Designing a minibinder against RadC

The binder covers a surface of the DNA repair protein RadC, from Cytophagales, made up of two helices, an adjoining strand and nearby loops. The binder has 63 residues and presents two helices and two strands of its own. Nothing here has been made or tested, so structures and outcomes alike are computed.

Target sequence, possibly a single domain: MELSEIQVKYVPPAKANRTKISCSKDAYQYLHKAWSELIDFQEEFYILILNRANEVLGYRKVGEGGISGVVADSKVIFGIALKCAASSIILAHNHPSGNLLPSEADLRVTKNFINIGKILELPILDHIIISSEGYYSFKDEGKFL

Starting binder: MEEEHRRQWERVRRRVERELRKGGDPELFRQALEILNAAAPNLPWRVWIDEDGRIRMERVPRR

Predicted starting complex, target first:
Amino acid sequence: MELSEIQVKYVPPAKANRTKISCSKDAYQYLHKAWSELIDFQEEFYILILNRANEVLGYRKVGEGGISGVVADSKVIFGIALKCAASSIILAHNHPSGNLLPSEADLRVTKNFINIGKILELPILDHIIISSEGYYSFKDEGKFL
Amino acid sequence: MEEEHRRQWERVRRRVERELRKGGDPELFRQALEILNAAAPNLPWRVWIDEDGRIRMERVPRR
Repeated sequence: MELSEIQVKYVPPAKANRTKISCSKDAYQYLHKAWSELIDFQEEFYILILNRANEVLGYRKVGEGGISGVVADSKVIFGIALKCAASSIILAHNHPSGNLLPSEADLRVTKNFINIGKILELPILDHIIISSEGYYSFKDEGKFL
Repeated sequence: MEEEHRRQWERVRRRVERELRKGGDPELFRQALEILNAAAPNLPWRVWIDEDGRIRMERVPRR
């Protein structure tokens, strides 16, 4: 593996250009634009990291395939948030089938991430299940508390 | 490394360590400590956000 650190200076978007997340639809629209071309073909897991004003700092695919569909490493997710000084996190994964309902494994994994986030003072604001045609929000559907 | 980031990390780590000592080894607090150790400010992880908003990360290896 080559470590050619392209020191691409991070120039955060100007304040006027930052995407603000006020509702689950805002998160879905951002994620749909950011999602890979494989949204209909494989399960992938993404995060958004946000600042205290609920503006998106950045996004990243943090997993694909795996047990319970798409299980991402909590060390990676929360480590990124800590290193970027994020204030909160939105979780997301896709169902290639288009079925937007969460599985029992999705519910269990989400609860675990929420609990860890509380301890780390990095709250999980929502978990979005996305397809090419729509989304399901854990928070909107009452599965989050 | 931002001073605010280091201060937040240190504050949270102290709280997690205190809770572990008081209650033994609760699973969630142990996981939180593992996360904090992996993200320690002095470790040579580089994390940045590129012009497309993607979070990039690399481990900077020692020679």

Each round edits the baseline, the best design so far. Edited residues belong to the binder, and the partners they touch belong to RadC.

1. Gln8, in the first helix, grazes RadC's Ala86, Glu121 and Leu122, while loop residue Glu51 and strand residue Glu58 have no steady partner. What verdict would you give Gln8→Ser, Glu51→Lys and Glu58→His? Strongly unfavourable; predicted binding falls sharply. The variant cannot be placed reliably, which such sparse original contacts do not explain.

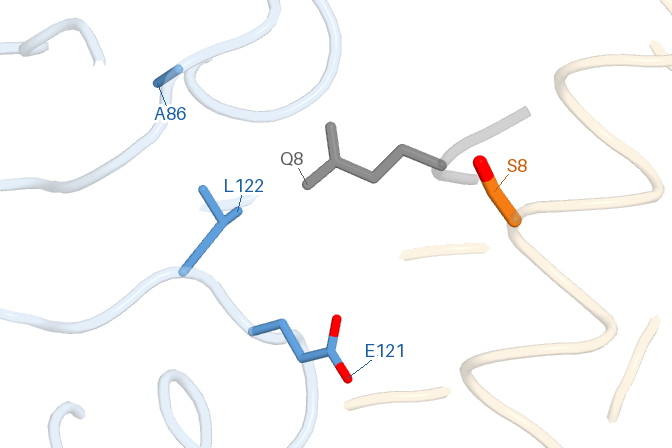
Gln8→Ser near RadC's Ala86, Glu121 and Leu122, with the old side chain gray, the new one orange and target residues blue. Dashes in these pictures mark polar contacts in a single prediction; the description keeps to bonds found in a majority of the models.

2. His5, in the first helix, rests on RadC's Leu82 and Lys83 and hydrogen-bonds to the Leu82 backbone. Ile35, in the second, sits among Ser74, Lys75, Phe78 and Leu120. How do His5→Val and Ile35→Phe, with Gln8→His, affect affinity? Predicted affinity drops steeply. No dependable binding mode emerges. Phenylalanine may crowd a snug site, though the edits cannot be separated.

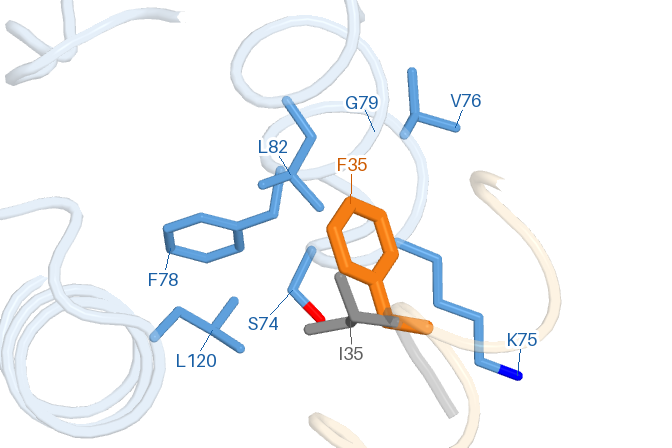
Ile35→Phe among RadC's Ser74, Lys75, Phe78 and Leu120.

3. His5 lies against RadC's Leu82 and Lys83, loop residue Ala40 hydrogen-bonds to Lys83 through its backbone, and Arg21 has no steady partner. Is His5→Arg, Arg21→Glu and Ala40→Pro a combination worth pursuing? No, it is predicted to bind worse. Arg5 bonds to the Lys83 backbone but leaves Leu82, as does the binder's Ala39, and Pro40 loses its bond. Uncovering that leucine probably costs hydrophobic contact.

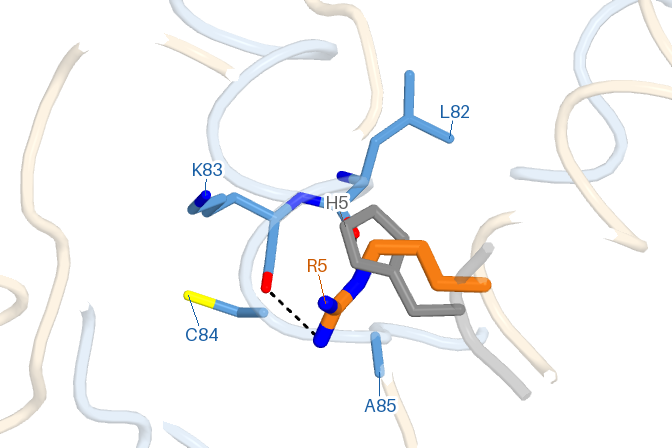
His5→Arg beside RadC's Leu82, Lys83, Cys84 and Ala85.

4. Ile35 meets RadC's Phe78 and Leu120, strand residue Arg46 brushes Gln7, and Glu51 is unengaged. What is your verdict on Ile35→Thr, Arg46→Lys and Glu51→Leu? Very unfavourable in the prediction. The binder's placement becomes uncertain, perhaps because a smaller, polar threonine covers those greasy side chains poorly.

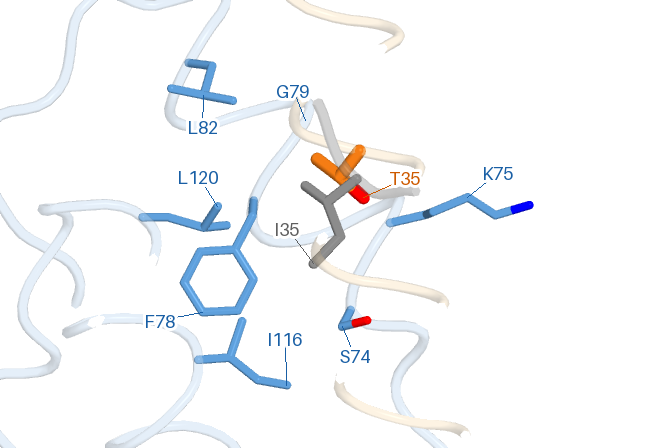
Ile35→Thr near RadC's Phe78, Ile116 and Leu120.

5. Besides Ile35 in its hydrophobic site, consider strand residue Trp48, which skims RadC's Val8 and Tyr10, and the unengaged loop residue Pro61. What do Ile35→Asn, Trp48→Lys and Pro61→Phe do to affinity? Computed affinity decreases greatly. Again there is no trustworthy pose. Burying a polar amide may be costly, and losing tryptophan could also weaken the binder's fold.

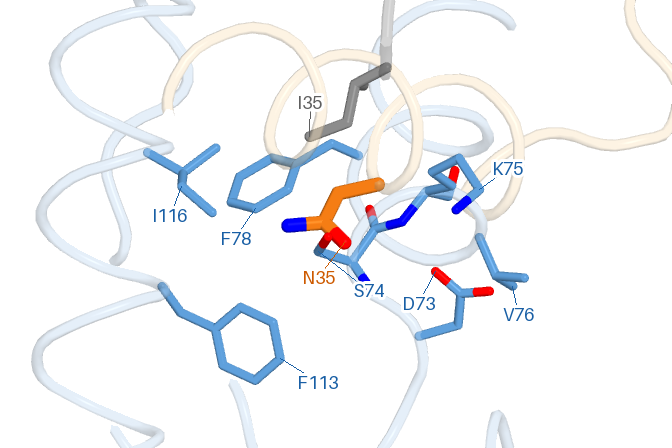
Ile35→Asn, laid onto the baseline pose, near RadC's Ser74, Lys75, Phe78 and Ile116.

6. Ala40 bonds to RadC's Lys83, loop residue Leu43 just reaches it, and Glu58 has no partner. Are Ala40→Ser, Leu43→Tyr and Glu58→Gln worth pursuing? Not for binding, which is predicted to stay about level, so the baseline stands. Ser40 keeps the backbone bond and Tyr43 remains marginal, so the edited positions seem to offer the target nothing new.

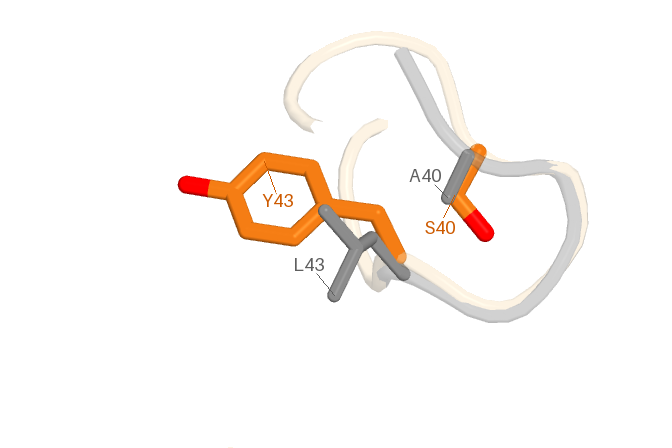
Ala40→Ser and Leu43→Tyr, with no target residue close enough to draw.

7. Gln31, in the second helix, lightly meets RadC's Asn112 and Ile116. In the second strand, Gly53 pairs backbones with Tyr59, and Arg54 leans on that tyrosine. How would you judge Gln31→Ile, Gly53→Met and Arg54→Phe? Highly unfavourable; modelled binding plunges. No convincing complex forms. Glycine may permit a backbone shape that the strand pairing needs.

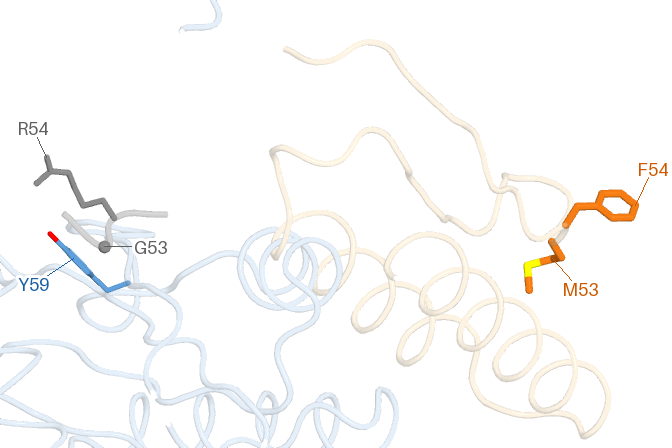
Gly53→Met and Arg54→Phe, laid onto the baseline pose, beside RadC's Tyr59.

8. Loop residues Pro41 and Leu43 graze RadC's Lys83, while strand residue Asp50 makes no lasting contact. How does affinity respond to Pro41→Lys, Leu43→Ile and Asp50→Glu? It is predicted to decrease. The pose is too uncertain to read, but replacing proline could loosen the loop while putting positive charge near Lys83.

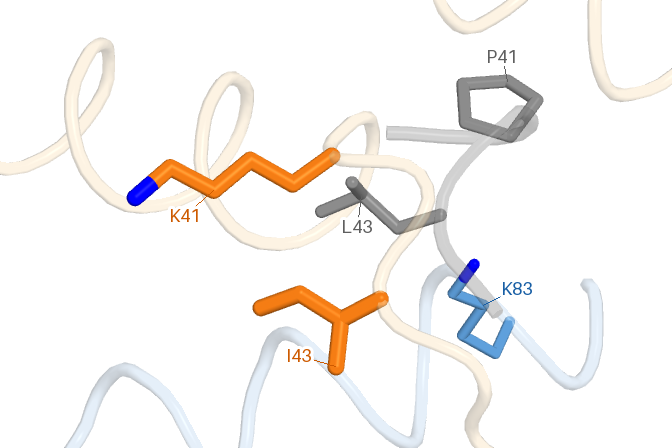
Leu43→Ile and Pro41→Lys, laid onto the baseline pose, near RadC's Lys83.

9. His5 touches RadC's Leu82 and Lys83, Val12 in the same helix meets Leu120 and Glu121, and Leu43 brushes Lys83. Are His5→Phe, Val12→Leu and Leu43→Asp worth pursuing? Yes, the variant is predicted to bind far better and becomes the baseline. Phe5 and Leu12 keep the same partners, and Asp43 forms a salt bridge with Lys83, although the hydrogen bonds from positions 5 and 40 disappear. The binder's Leu28 and Ile35 now reach Ile116, and its Gln31 bonds to Asn112. Fuller hydrophobic coverage and charge pairing plausibly share the credit.

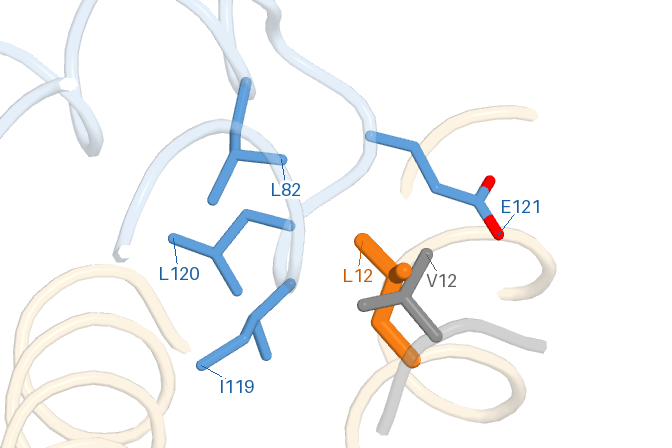
Val12→Leu near RadC's Leu82, Ile119, Leu120 and Glu121.

10. Phe5 covers RadC's Leu82 and Lys83, second-helix Leu28 meets Asn115, Ile116 and Ile119, and Asp43 pairs with Lys83. What verdict fits Phe5→Ser, Leu28→Met and Asp43→Glu? Unfavourable; expected binding goes down. Ser5 loses its partners, Met28 misses Ile119, and Glu43 makes no salt bridge. Serine is probably too small, and glutamate's extra length may misplace its charge.

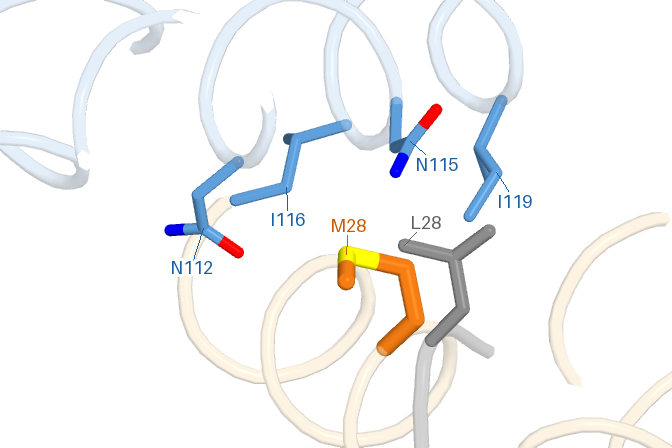
Leu28→Met near RadC's Asn112, Asn115, Ile116 and Ile119.

11. Gln31 bonds to RadC's Asn112 and touches Ile116. Gly53 and Ile55 pair backbones with Tyr59, and Ile55 also nestles among the target's Ile49, Gly58, Arg60 and Ile80. What effect have Gln31→Tyr, Gly53→Leu and Ile55→Gln on affinity? A large predicted decrease. The binder shifts, Tyr31 bonds to Ser74, and both edited strand positions lose their partners. The new contacts apparently cannot replace the strand pairing and its hydrophobic anchor.

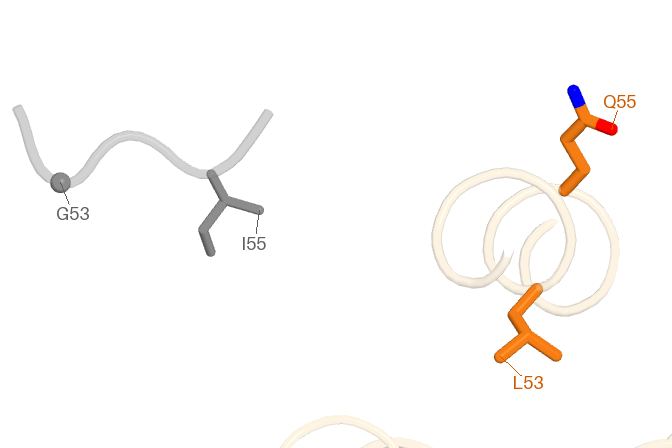
Ile55→Gln and Gly53→Leu, with the old binder laid onto the new pose and no target residue close enough to draw.

12. In the second helix, Phe29 rests on RadC's Ile119, Glu34 skims Lys75, and Ala38 sits against that lysine. Are Phe29→Ile, Glu34→Gln and Ala38→Asp worth taking further? No, binding is predicted to weaken. Gln34 settles against Lys75, but Ile29 and Asp38 hardly reach their partners. Lost packing is a likely cause, and the aspartate gains no salt bridge in return.

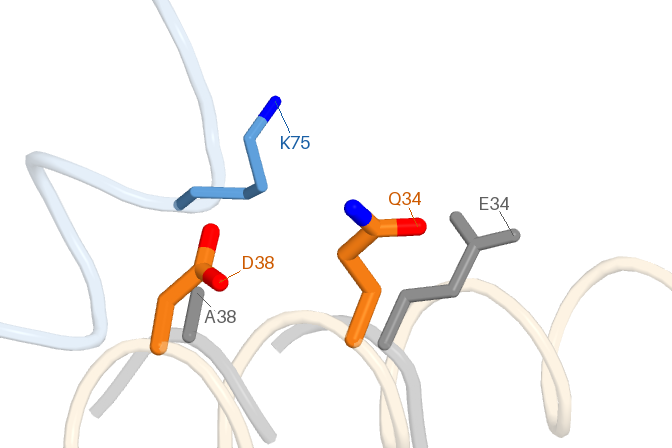
Ala38→Asp and Glu34→Gln beside RadC's Lys75.

13. Leu28 and its helix neighbour Ala32 cover RadC's Ile116, Ile119 and Leu120 between them, while Asp43 pairs with Lys83. How would you rate Leu28→Glu, Ala32→Thr and Asp43→Glu? Strongly unfavourable for predicted binding. The complex cannot be modelled with confidence. Charge and polar bulk probably suit this hydrophobic patch poorly.

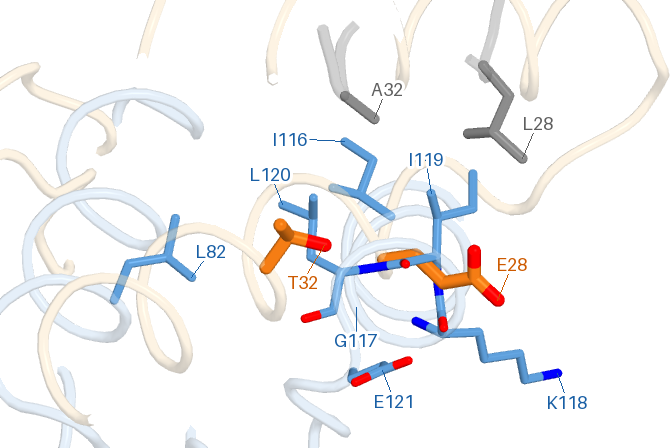
Leu28→Glu and Ala32→Thr, laid onto the baseline pose, near RadC's Ile116, Ile119 and Leu120.

14. The binder's Ile49, in its first strand, lies on RadC's Leu57, Gly58 and Cys84. Glu34 brushes Lys75, and loop residue Asp52 brushes Tyr59. What happens to affinity with Glu34→Leu, Ile49→His and Asp52→Thr? Modelled affinity falls a long way. His49 keeps only a faint touch on Leu57, while the other two stay peripheral, suggesting that lost aliphatic packing is the main cost.

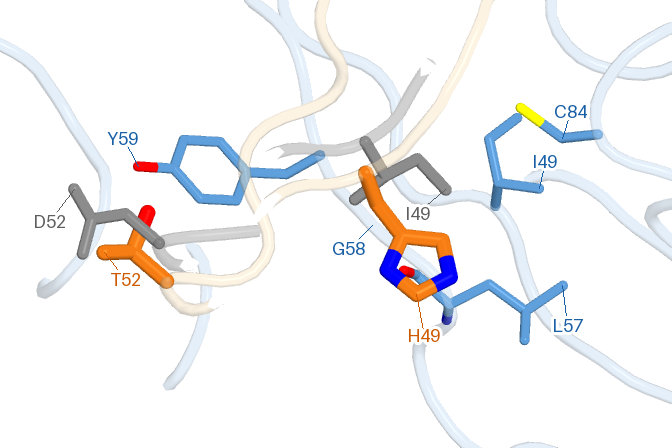
Ile49→His and Asp52→Thr near RadC's Leu57, Gly58, Tyr59 and Cys84.

15. Gln31 bonds to RadC's Asn112, Arg54 leans on Tyr59, and strand residue Arg56 grazes Arg60. Do Gln31→Glu, Arg54→Met and Arg56→His merit pursuit? Not for binding; the prediction is essentially unchanged and the baseline stays. Glu31 bonds to Ser74 instead and still touches Ile116, while Met54 and His56 keep the old partners. The new contacts appear roughly equivalent.

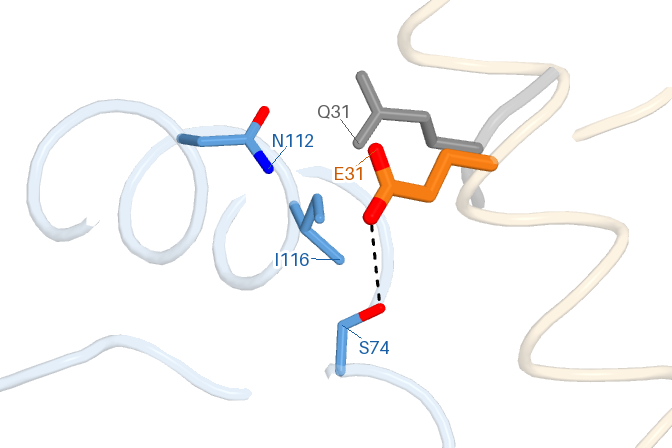
Gln31→Glu among RadC's Ser74, Asn112 and Ile116.

16. In the baseline, Gln8, second-helix Asn37 and Pro61 all lack steady partners. What verdict would you give Gln8→His, Asn37→Asp and Pro61→Ser? Favourable; predicted binding goes up, and this becomes the baseline. His8 grazes RadC's Leu82 and Glu121, Ser61 grazes Leu3, and Asp37 stays free, while the binder's Ile49 gains Tyr10. These small changes do not clearly explain the gain. His8 also appeared in round 2's much weaker prediction, so its company evidently matters.

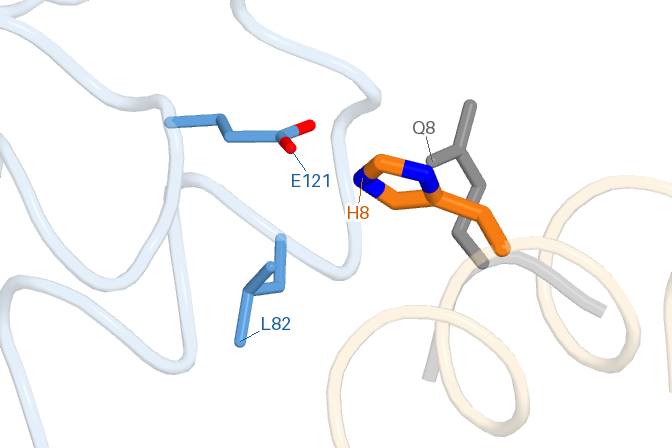
Gln8→His near RadC's Leu82 and Glu121.

17. Phe5 covers RadC's Leu82 and Lys83, Ala38 meets Lys75, and second-strand Met57 lies on Arg60 and Ile80. How do Phe5→Arg, Ala38→Trp and Met57→Trp change affinity? It decreases in the prediction. Trp38 adds Gly79 and Trp57 adds Val76, but Arg5 trades Leu82 for Ala85, and the binder's Ile35 loses Ile116. The added bulk may disturb the fit, and arginine again seems a poor cover for Leu82.

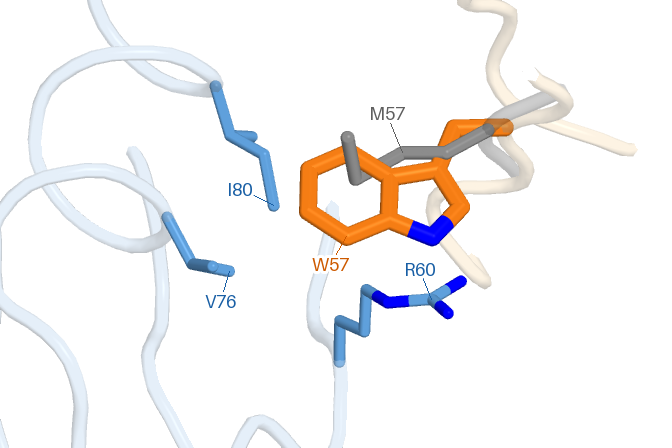
Met57→Trp near RadC's Arg60, Val76 and Ile80.

The best design comes from round 16 and carries His5→Phe, Gln8→His, Val12→Leu, Asn37→Asp, Leu43→Asp and Pro61→Ser. It is predicted to bind far better than the start, with a confidently modelled interface.

Final binder: MEEEFRRHWERLRRRVERELRKGGDPELFRQALEILDAAAPNDPWRVWIDEDGRIRMERVSRR

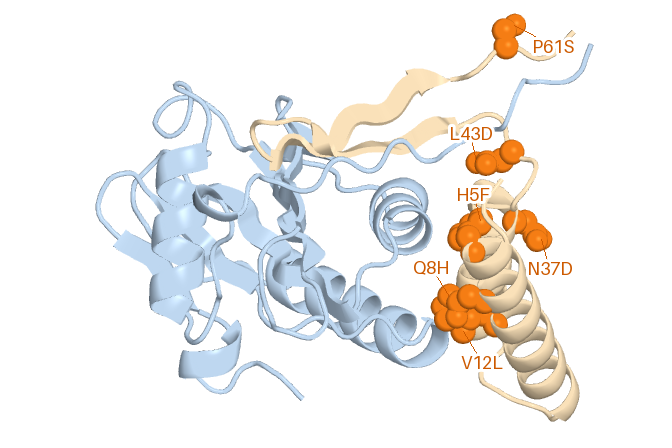
The final complex, with RadC pale blue, the binder pale orange and side chains that differ from the start as orange spheres.

Since edits always come in groups, preferences at single positions are inferences. The predictions favour hydrophobic coverage of RadC's helices: the binder's Phe5 over Leu82, Leu12 on Leu120, and Leu28, Phe29, Ala32, Ile35 and Leu36 along the patch from Phe78 to Ile116, Ile119 and Leu120. Along the target's strand, they favour aliphatic Ile49 and Ile55 on the binder, with Gly53 preserving the backbone pairing to RadC's Tyr59. At the rim, they favour the binder's short, acidic Asp43 against Lys83, and the design retains its Arg11 and Arg15 against Glu121.

The predictions disfavour designs with polar replacements at binder positions 28, 32, 35, 49 and 55, larger residues at 35, 38 or 53, arginine or small residues at 5, and glutamate at 43.